Designing a nanobody against a DUF1659 protein

A binder to this site has to cover greasy side chains while accommodating the charged ones scattered among them. The target is a DUF1659 domain-containing protein from Thermosyntropha, and the site, mostly on strands, mixes leucine, valine, proline and tyrosine with arginine and glutamate. All structures here are computed, and every effect on binding is a prediction from the modelled interface, not a measurement.

The target sequence is: MAQSIPVQNDLVVLLENGTSTTGRPLTKRLSYKNVKLTASDDDVYAVAQGIIGLQEKNSLAVYKVSTVEITE

The starting nanobody is: DVQLVESGGGLVQAGGSLGLSCAASGTIDNVLFVGWYRQAPGKQREMVATSTRDGTANYADSAKGRFTISRDNAKNTVYLQMNSLKPEDTAVYYCNYDYQLTPDEREDYWGQGTQVTVSS

Modelled complex:
Amino acid sequence: MAQSIPVQNDLVVLLENGTSTTGRPLTKRLSYKNVKLTASDDDVYAVAQGIIGLQEKNSLAVYKVSTVEITE
Amino acid sequence: DVQLVESGGGLVQAGGSLGLSCAASGTIDNVLFVGWYRQAPGKQREMVATSTRDGTANYADSAKGRFTISRDNAKNTVYLQMNSLKPEDTAVYYCNYDYQLTPDEREDYWGQGTQVTVSS
Repeated sequence: MAQSIPVQNDLVVLLENGTSTTGRPLTKRLSYKNVKLTASDDDVYAVAQGIIGLQEKNSLAVYKVSTVEITE
Repeated sequence: DVQLVESGGGLVQAGGSLGLSCAASGTIDNVLFVGWYRQAPGKQREMVATSTRDGTANYADSAKGRFTISRDNAKNTVYLQMNSLKPEDTAVYYCNYDYQLTPDEREDYWGQGTQVTVSS
């Protein structure tokens, strides 16, 4: 019987980052590895908004990237 | 896959107006950027207008003040209103939907293009 074991959460913030030479919008990724596994989504989002408030570039998205191990 | 269909192109006299539409086969709620690009014969494709999901628009200098990008999420459609058209605006116009599939993976989709011809 398989089980999922949480291993790692990362916070990722995407920001606007201008345009390429052909005019395609560019993005910049801010990545914060090893967020506490017990942190709530509300707390993670609040921290992300705090980080975003210190950036000159506008935010596009906030992700929590979760890695789980699947074991027997 | 998302399919995009442009419409609204045609022949118009200089000083005239055209409205372009780009209908998507699926939801556009998760599209980070929508955009219109154009390609004239013998030239590279260039950006005309882009818009973020929450409506922040960016325009090429040649389009500022004359063109307006907008979107209707309920209809999964993006628009380009083109006013005060000039012969230099003659090109094939393409819509582009640019998705962020994962934090590390972007994928975009292009329409087939619609011809805009502006006579002097």

Numbering runs sequentially along each chain, with no antibody scheme. Each candidate is made from the baseline, the best design so far, and compared with it.

True or false: D54->F changes predicted binding very little. False; it improves. The aspartate in CDR2 has no steady contact, whereas phenylalanine packs against the target's L60, and the binder's T52 gains contact with the target's E16. Covering a leucine with a nonpolar ring probably explains the gain. F54 joins the baseline.

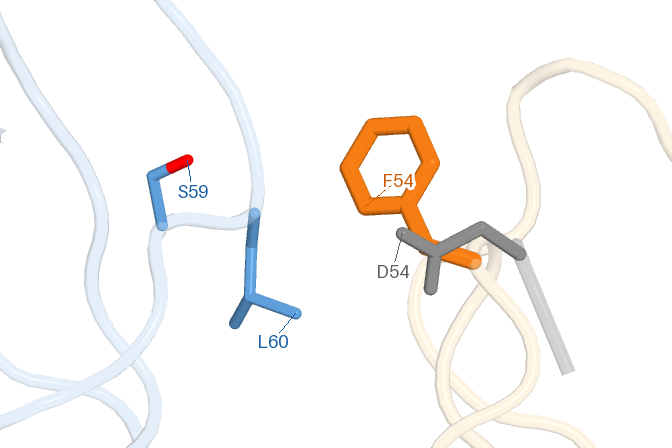
D54->F near the target's S59 and L60, with the old side chain gray, the new one orange and target residues blue. Each close-up shows one of several predicted models, with close polar atoms joined by dashes; the discussion ignores those that don't recur across predictions.

Is the binder improved by L32->T, F33->G, T52->D and F54->M together? It appears not; predicted binding is far worse. The model cannot place this candidate reliably. In the baseline, F33 in CDR1 lies against the target's P25, T27 and L60, and T52 and F54 also touch that leucine. Disturbing so much of one patch may be the cause, but no single mutation can be blamed.

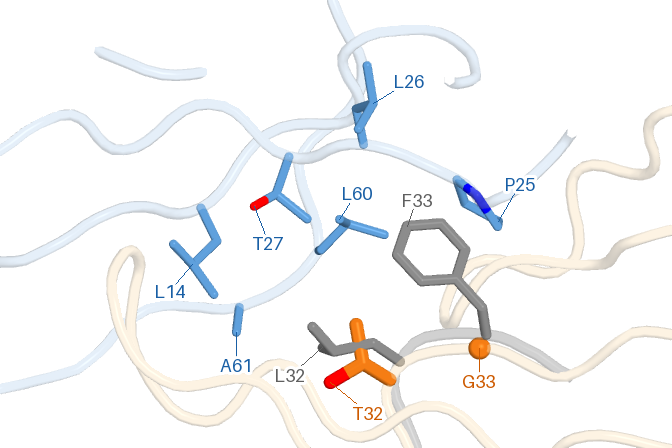
F33->G and L32->T laid onto the earlier design's pose, near the target's L14, P25, T27, L60 and A61.

Does T56->H leave binding intact? Yes, the prediction is essentially unchanged. The CDR2 threonine only grazes the target's E16 and N58, while histidine hydrogen-bonds to both and rests against E16. These bonds may simply replace ones made with water. The baseline keeps T56.

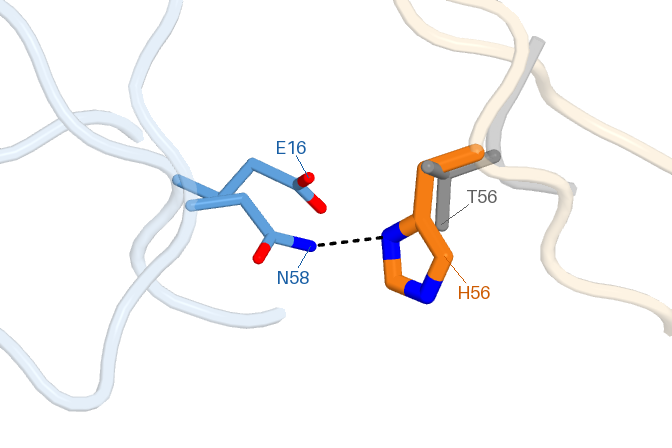
T56->H beside the target's E16 and N58.

Does L32->F reduce binding? Yes, the model predicts a decline. Leucine in CDR1 brushes the target's L14, T27, L60 and A61, and phenylalanine presses more fully on L14, L60 and A61. The extra contact does not explain a loss, though a rigid ring may be awkward to fit here. L32 stays.

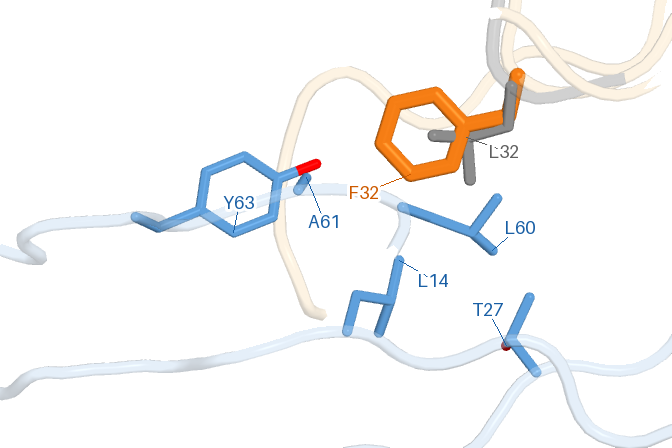
L32->F among the target's L14, T27, L60, A61 and Y63.

Does D108->G help or harm predicted binding? Neither, really. Glycine gives up this CDR3 aspartate's salt bridge to the target's R24 and offers nothing in return. The charge pair seems dispensable, perhaps because the binder's D98 also pairs with that arginine. The baseline is unchanged.

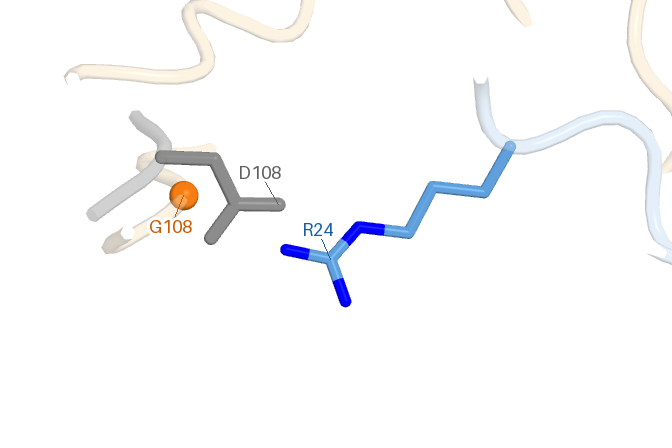
D108->G near the target's R24.

In which direction does R106->H push predicted binding? Nowhere; it stays put. The CDR3 arginine hydrogen-bonds to the backbone of the target's P25 but sits near the like-charged R24, and histidine makes no lasting contact. The target's R24 also trades its salt bridge with the binder's D98 for hydrogen bonds with Y37 and N96. Gains and losses may cancel, and the mutation is not kept.

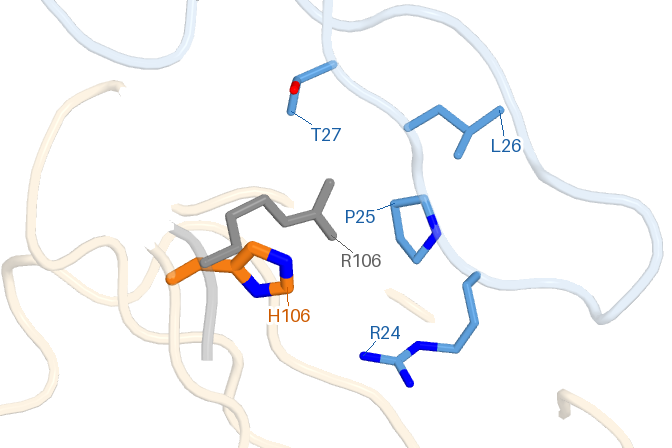
R106->H beside the target's R24, P25, L26 and T27.

True or false: R106->N changes predicted binding very little. True. Asparagine likewise gives up the backbone bond to the target's P25 and removes the positive charge near R24. Both replacements suggest that the arginine contributes little on balance. It remains in the baseline.

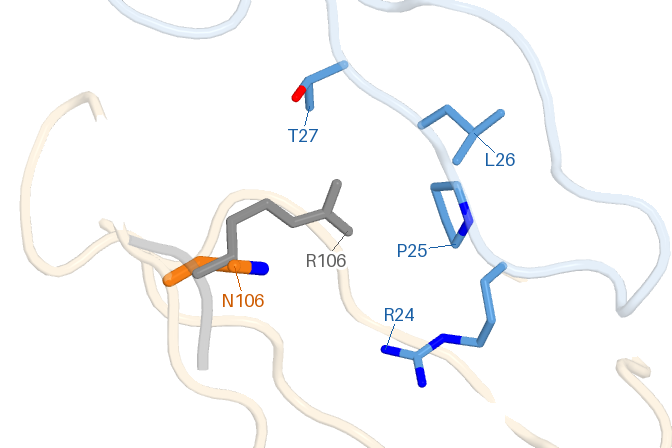
R106->N beside the target's R24, P25, L26 and T27.

Is the binder improved by L32->W? It appears not; modelled binding falls sharply. Where leucine lightly touches the target's L14, T27, L60 and A61, tryptophan settles only against A61. With the larger ring faring worse than phenylalanine, limited room is a reasonable inference. Leucine stays.

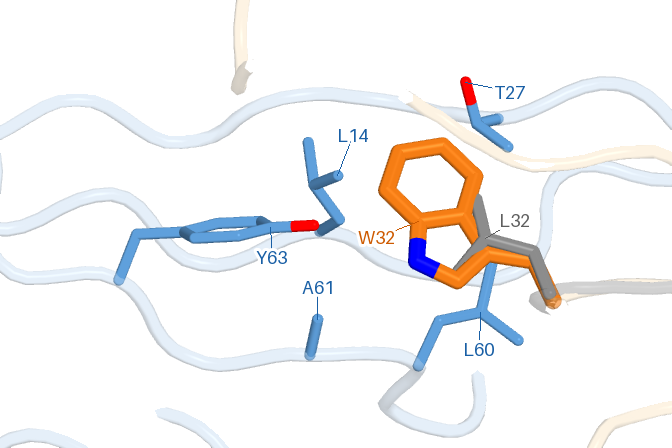
L32->W among the target's L14, T27, L60, A61 and Y63.

Does T52->V leave binding intact? No, it is predicted to impair it severely. Valine touches the target's E16 and L60 just as threonine does, but the binder's F54 loses its hold on L60. Since the swap only replaces a hydroxyl with a methyl, that hydroxyl may help shape CDR2, although the contacts do not establish this. T52 is retained.

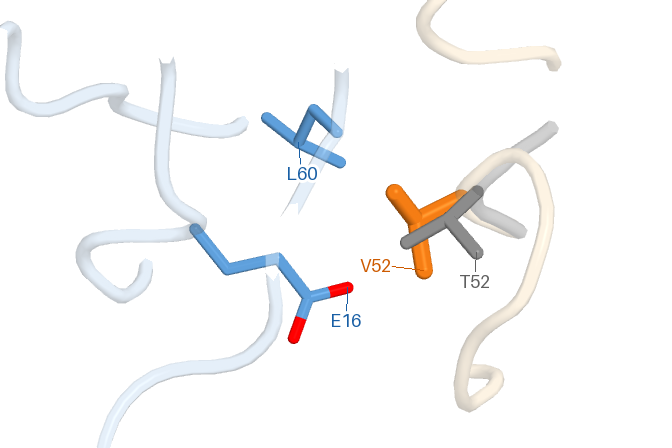
T52->V near the target's E16 and L60.

Does Q100->G reduce binding? No, predicted binding holds. Glutamine in CDR3 rests on the target's L14, while glycine merely skims Y63. This side chain apparently bears little load, but removing it gains nothing, so the baseline stands.

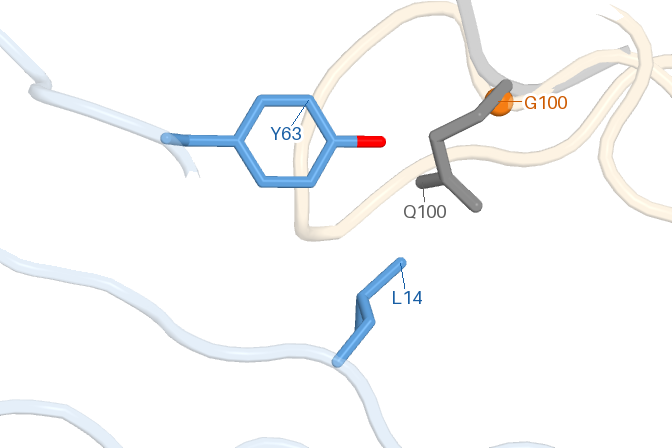
Q100->G near the target's L14 and Y63.

Does D104->Y help or harm? It helps, according to the model. The CDR3 aspartate forms a salt bridge with the target's R29, and tyrosine packs against that arginine instead. An aromatic face suits arginine's long chain and flat charged end, and it probably costs less to take out of water than a carboxylate. Y104 is carried forward.

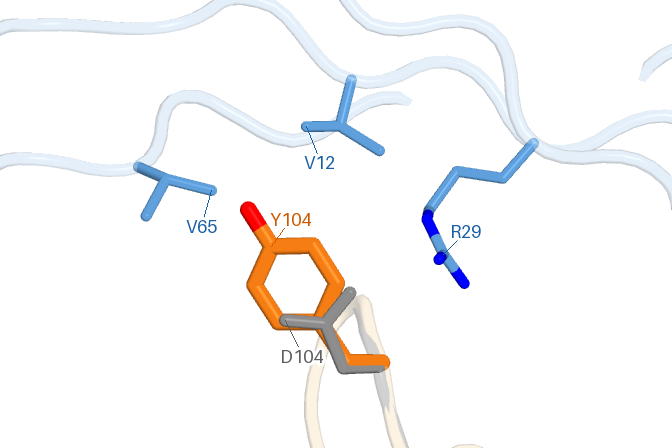
D104->Y beside the target's V12, R29 and V65.

In which direction does F33->I push predicted binding? Steeply downward. Phenylalanine spans the target's P25, T27 and L60, but isoleucine reaches only P25. A new contact between the binder's F54 and the target's S59 does not make up for it. Being hydrophobic is apparently not enough here, and the ring's reach seems to matter. F33 stays.

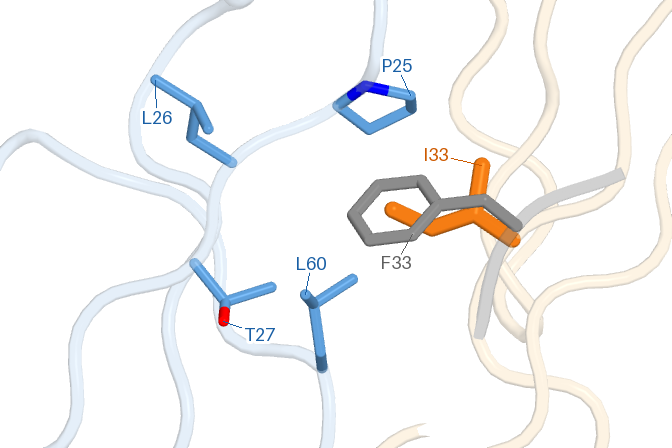
F33->I near the target's P25, L26, T27 and L60.

True or false: F54->G changes predicted binding very little. False; it deteriorates. Glycine, like the original aspartate, has no stable contact where phenylalanine covers the target's L60. This suggests that the earlier gain comes from the ring itself, beyond any benefit of removing a charge. The baseline keeps F54.

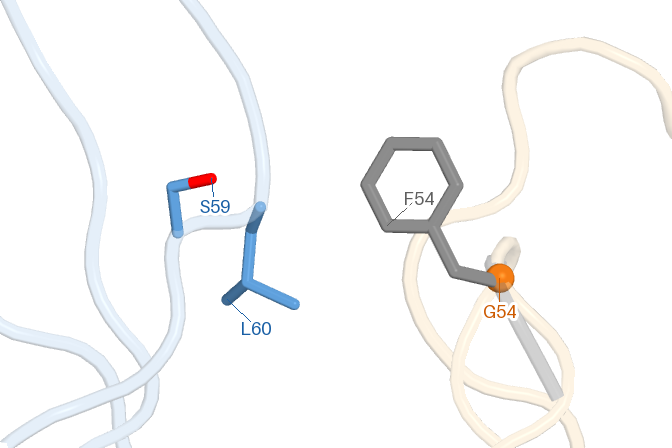
F54->G near the target's S59 and L60.

Is the binder improved by P103->A? It appears not; the prediction hardly moves. Proline in CDR3 sits on the target's V12, Y63 and V65. Alanine keeps the first two contacts, and the binder's Q100 picks up Y63. A small nonpolar side chain seems sufficient, though proline remains in the baseline.

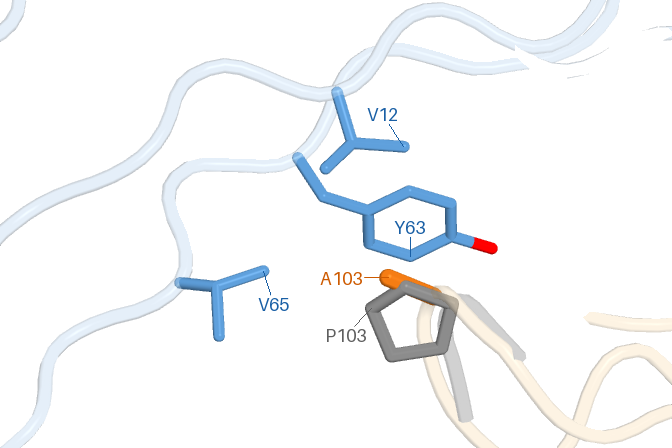
P103->A beside the target's V12, Y63 and V65.

Do D29->S, T56->R, D98->I and Y99->V together leave binding intact? Yes, and they are predicted to improve it. Unlike the glancing threonine, R56 forms a salt bridge with the target's E16 and lies against N58. I98 in CDR3 exchanges a salt bridge with the target's R24 for nonpolar contact with P25, which the binder's T50 stops touching. The target's R24 now hydrogen-bonds to the binder's Y37 and N96 and packs against W110. Binder positions 29 and 99 have no steady contact before or after. Both the new charge pair and the new packing could contribute, but neither is tested alone. All four mutations enter the baseline.

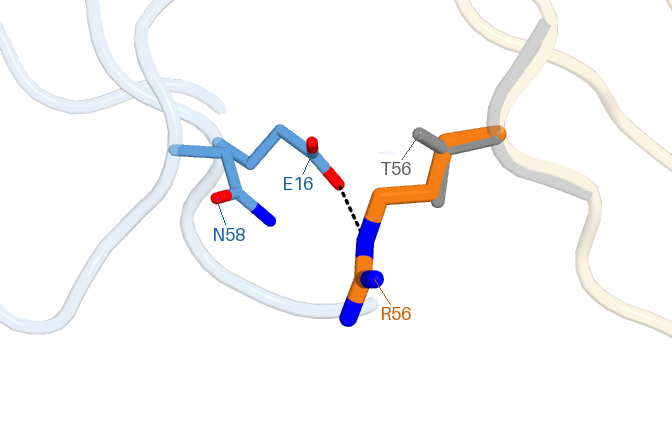
T56->R beside the target's E16 and N58.

Do F33->V, R56->S, Y104->R and R106->P together reduce binding? Yes, predicted binding drops greatly. V33 keeps only the target's L60, S56 loses the bridge to E16, R104 scarcely meets the like-charged R29, and P106 gives up the backbone bond to P25. The nanobody shifts, its Y37 leaving the target's G23 and R24 for P25, while its T50 and T52 find E16 and N58. Shrinking F33 is a suspect, given the isoleucine result, but the effects cannot be separated. The baseline stands.

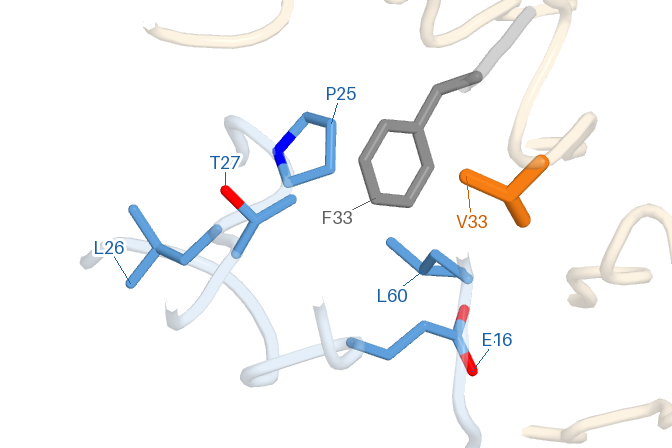
F33->V near the target's E16, P25, L26, T27 and L60.

Does the combination of L32->T, F33->Y, F54->K and P103->N help or harm? It does heavy harm in the prediction. T32 loosens its contact with the target's L60, Y33 loses T27, and K54 leaves L60 and only brushes S59. N103 loses the target's V65 but gains hydrogen bonds to R29, while the binder's Y37 lets go of G23 and R24. Weaker cover around L60 is a plausible cause, though no mutation is isolated. None is kept.

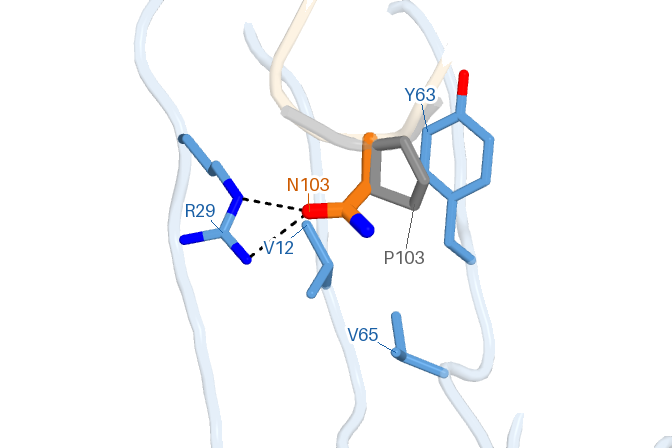
P103->N among the target's V12, R29, Y63 and V65.

The best design overall carries D29->S, D54->F, T56->R, D98->I, Y99->V and D104->Y. It is predicted to bind far better than the starting nanobody, and its interface is modelled with confidence.

Its sequence is: DVQLVESGGGLVQAGGSLGLSCAASGTISNVLFVGWYRQAPGKQREMVATSTRFGRANYADSAKGRFTISRDNAKNTVYLQMNSLKPEDTAVYYCNYIVQLTPYEREDYWGQGTQVTVSS

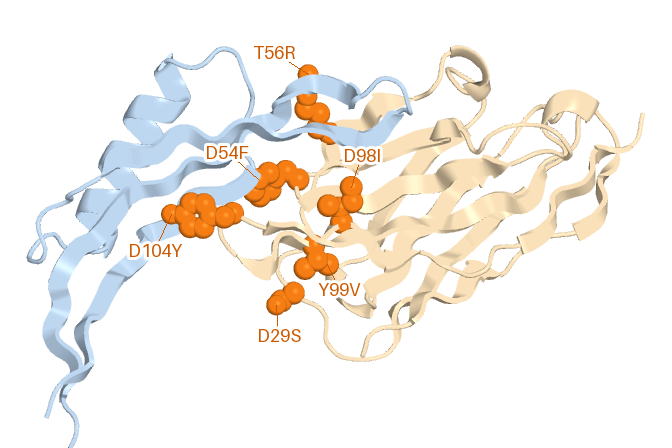
The final complex, with the target pale blue, the binder pale orange and side chains that differ from the start shown as orange spheres.

Above all, the predictions favor close-fitting cover over the target's L60 and neighboring P25 and T27. On the binder, that means phenylalanine at 33 and 54, leucine at 32 and threonine at 52. They also favor tyrosine over aspartate at binder position 104, against the target's R29. Arginine at 56, facing the target's E16, and isoleucine at 98, on its P25, are supported only as part of a group. Binder positions 100, 103, 106 and 108 tolerate the single replacements tried.

The predictions argue against large rings at 32, a smaller side chain at 33, valine at 52 and removing the ring at 54. On this surface, well-fitted packing appears to count for more than simply adding hydrogen bonds or salt bridges.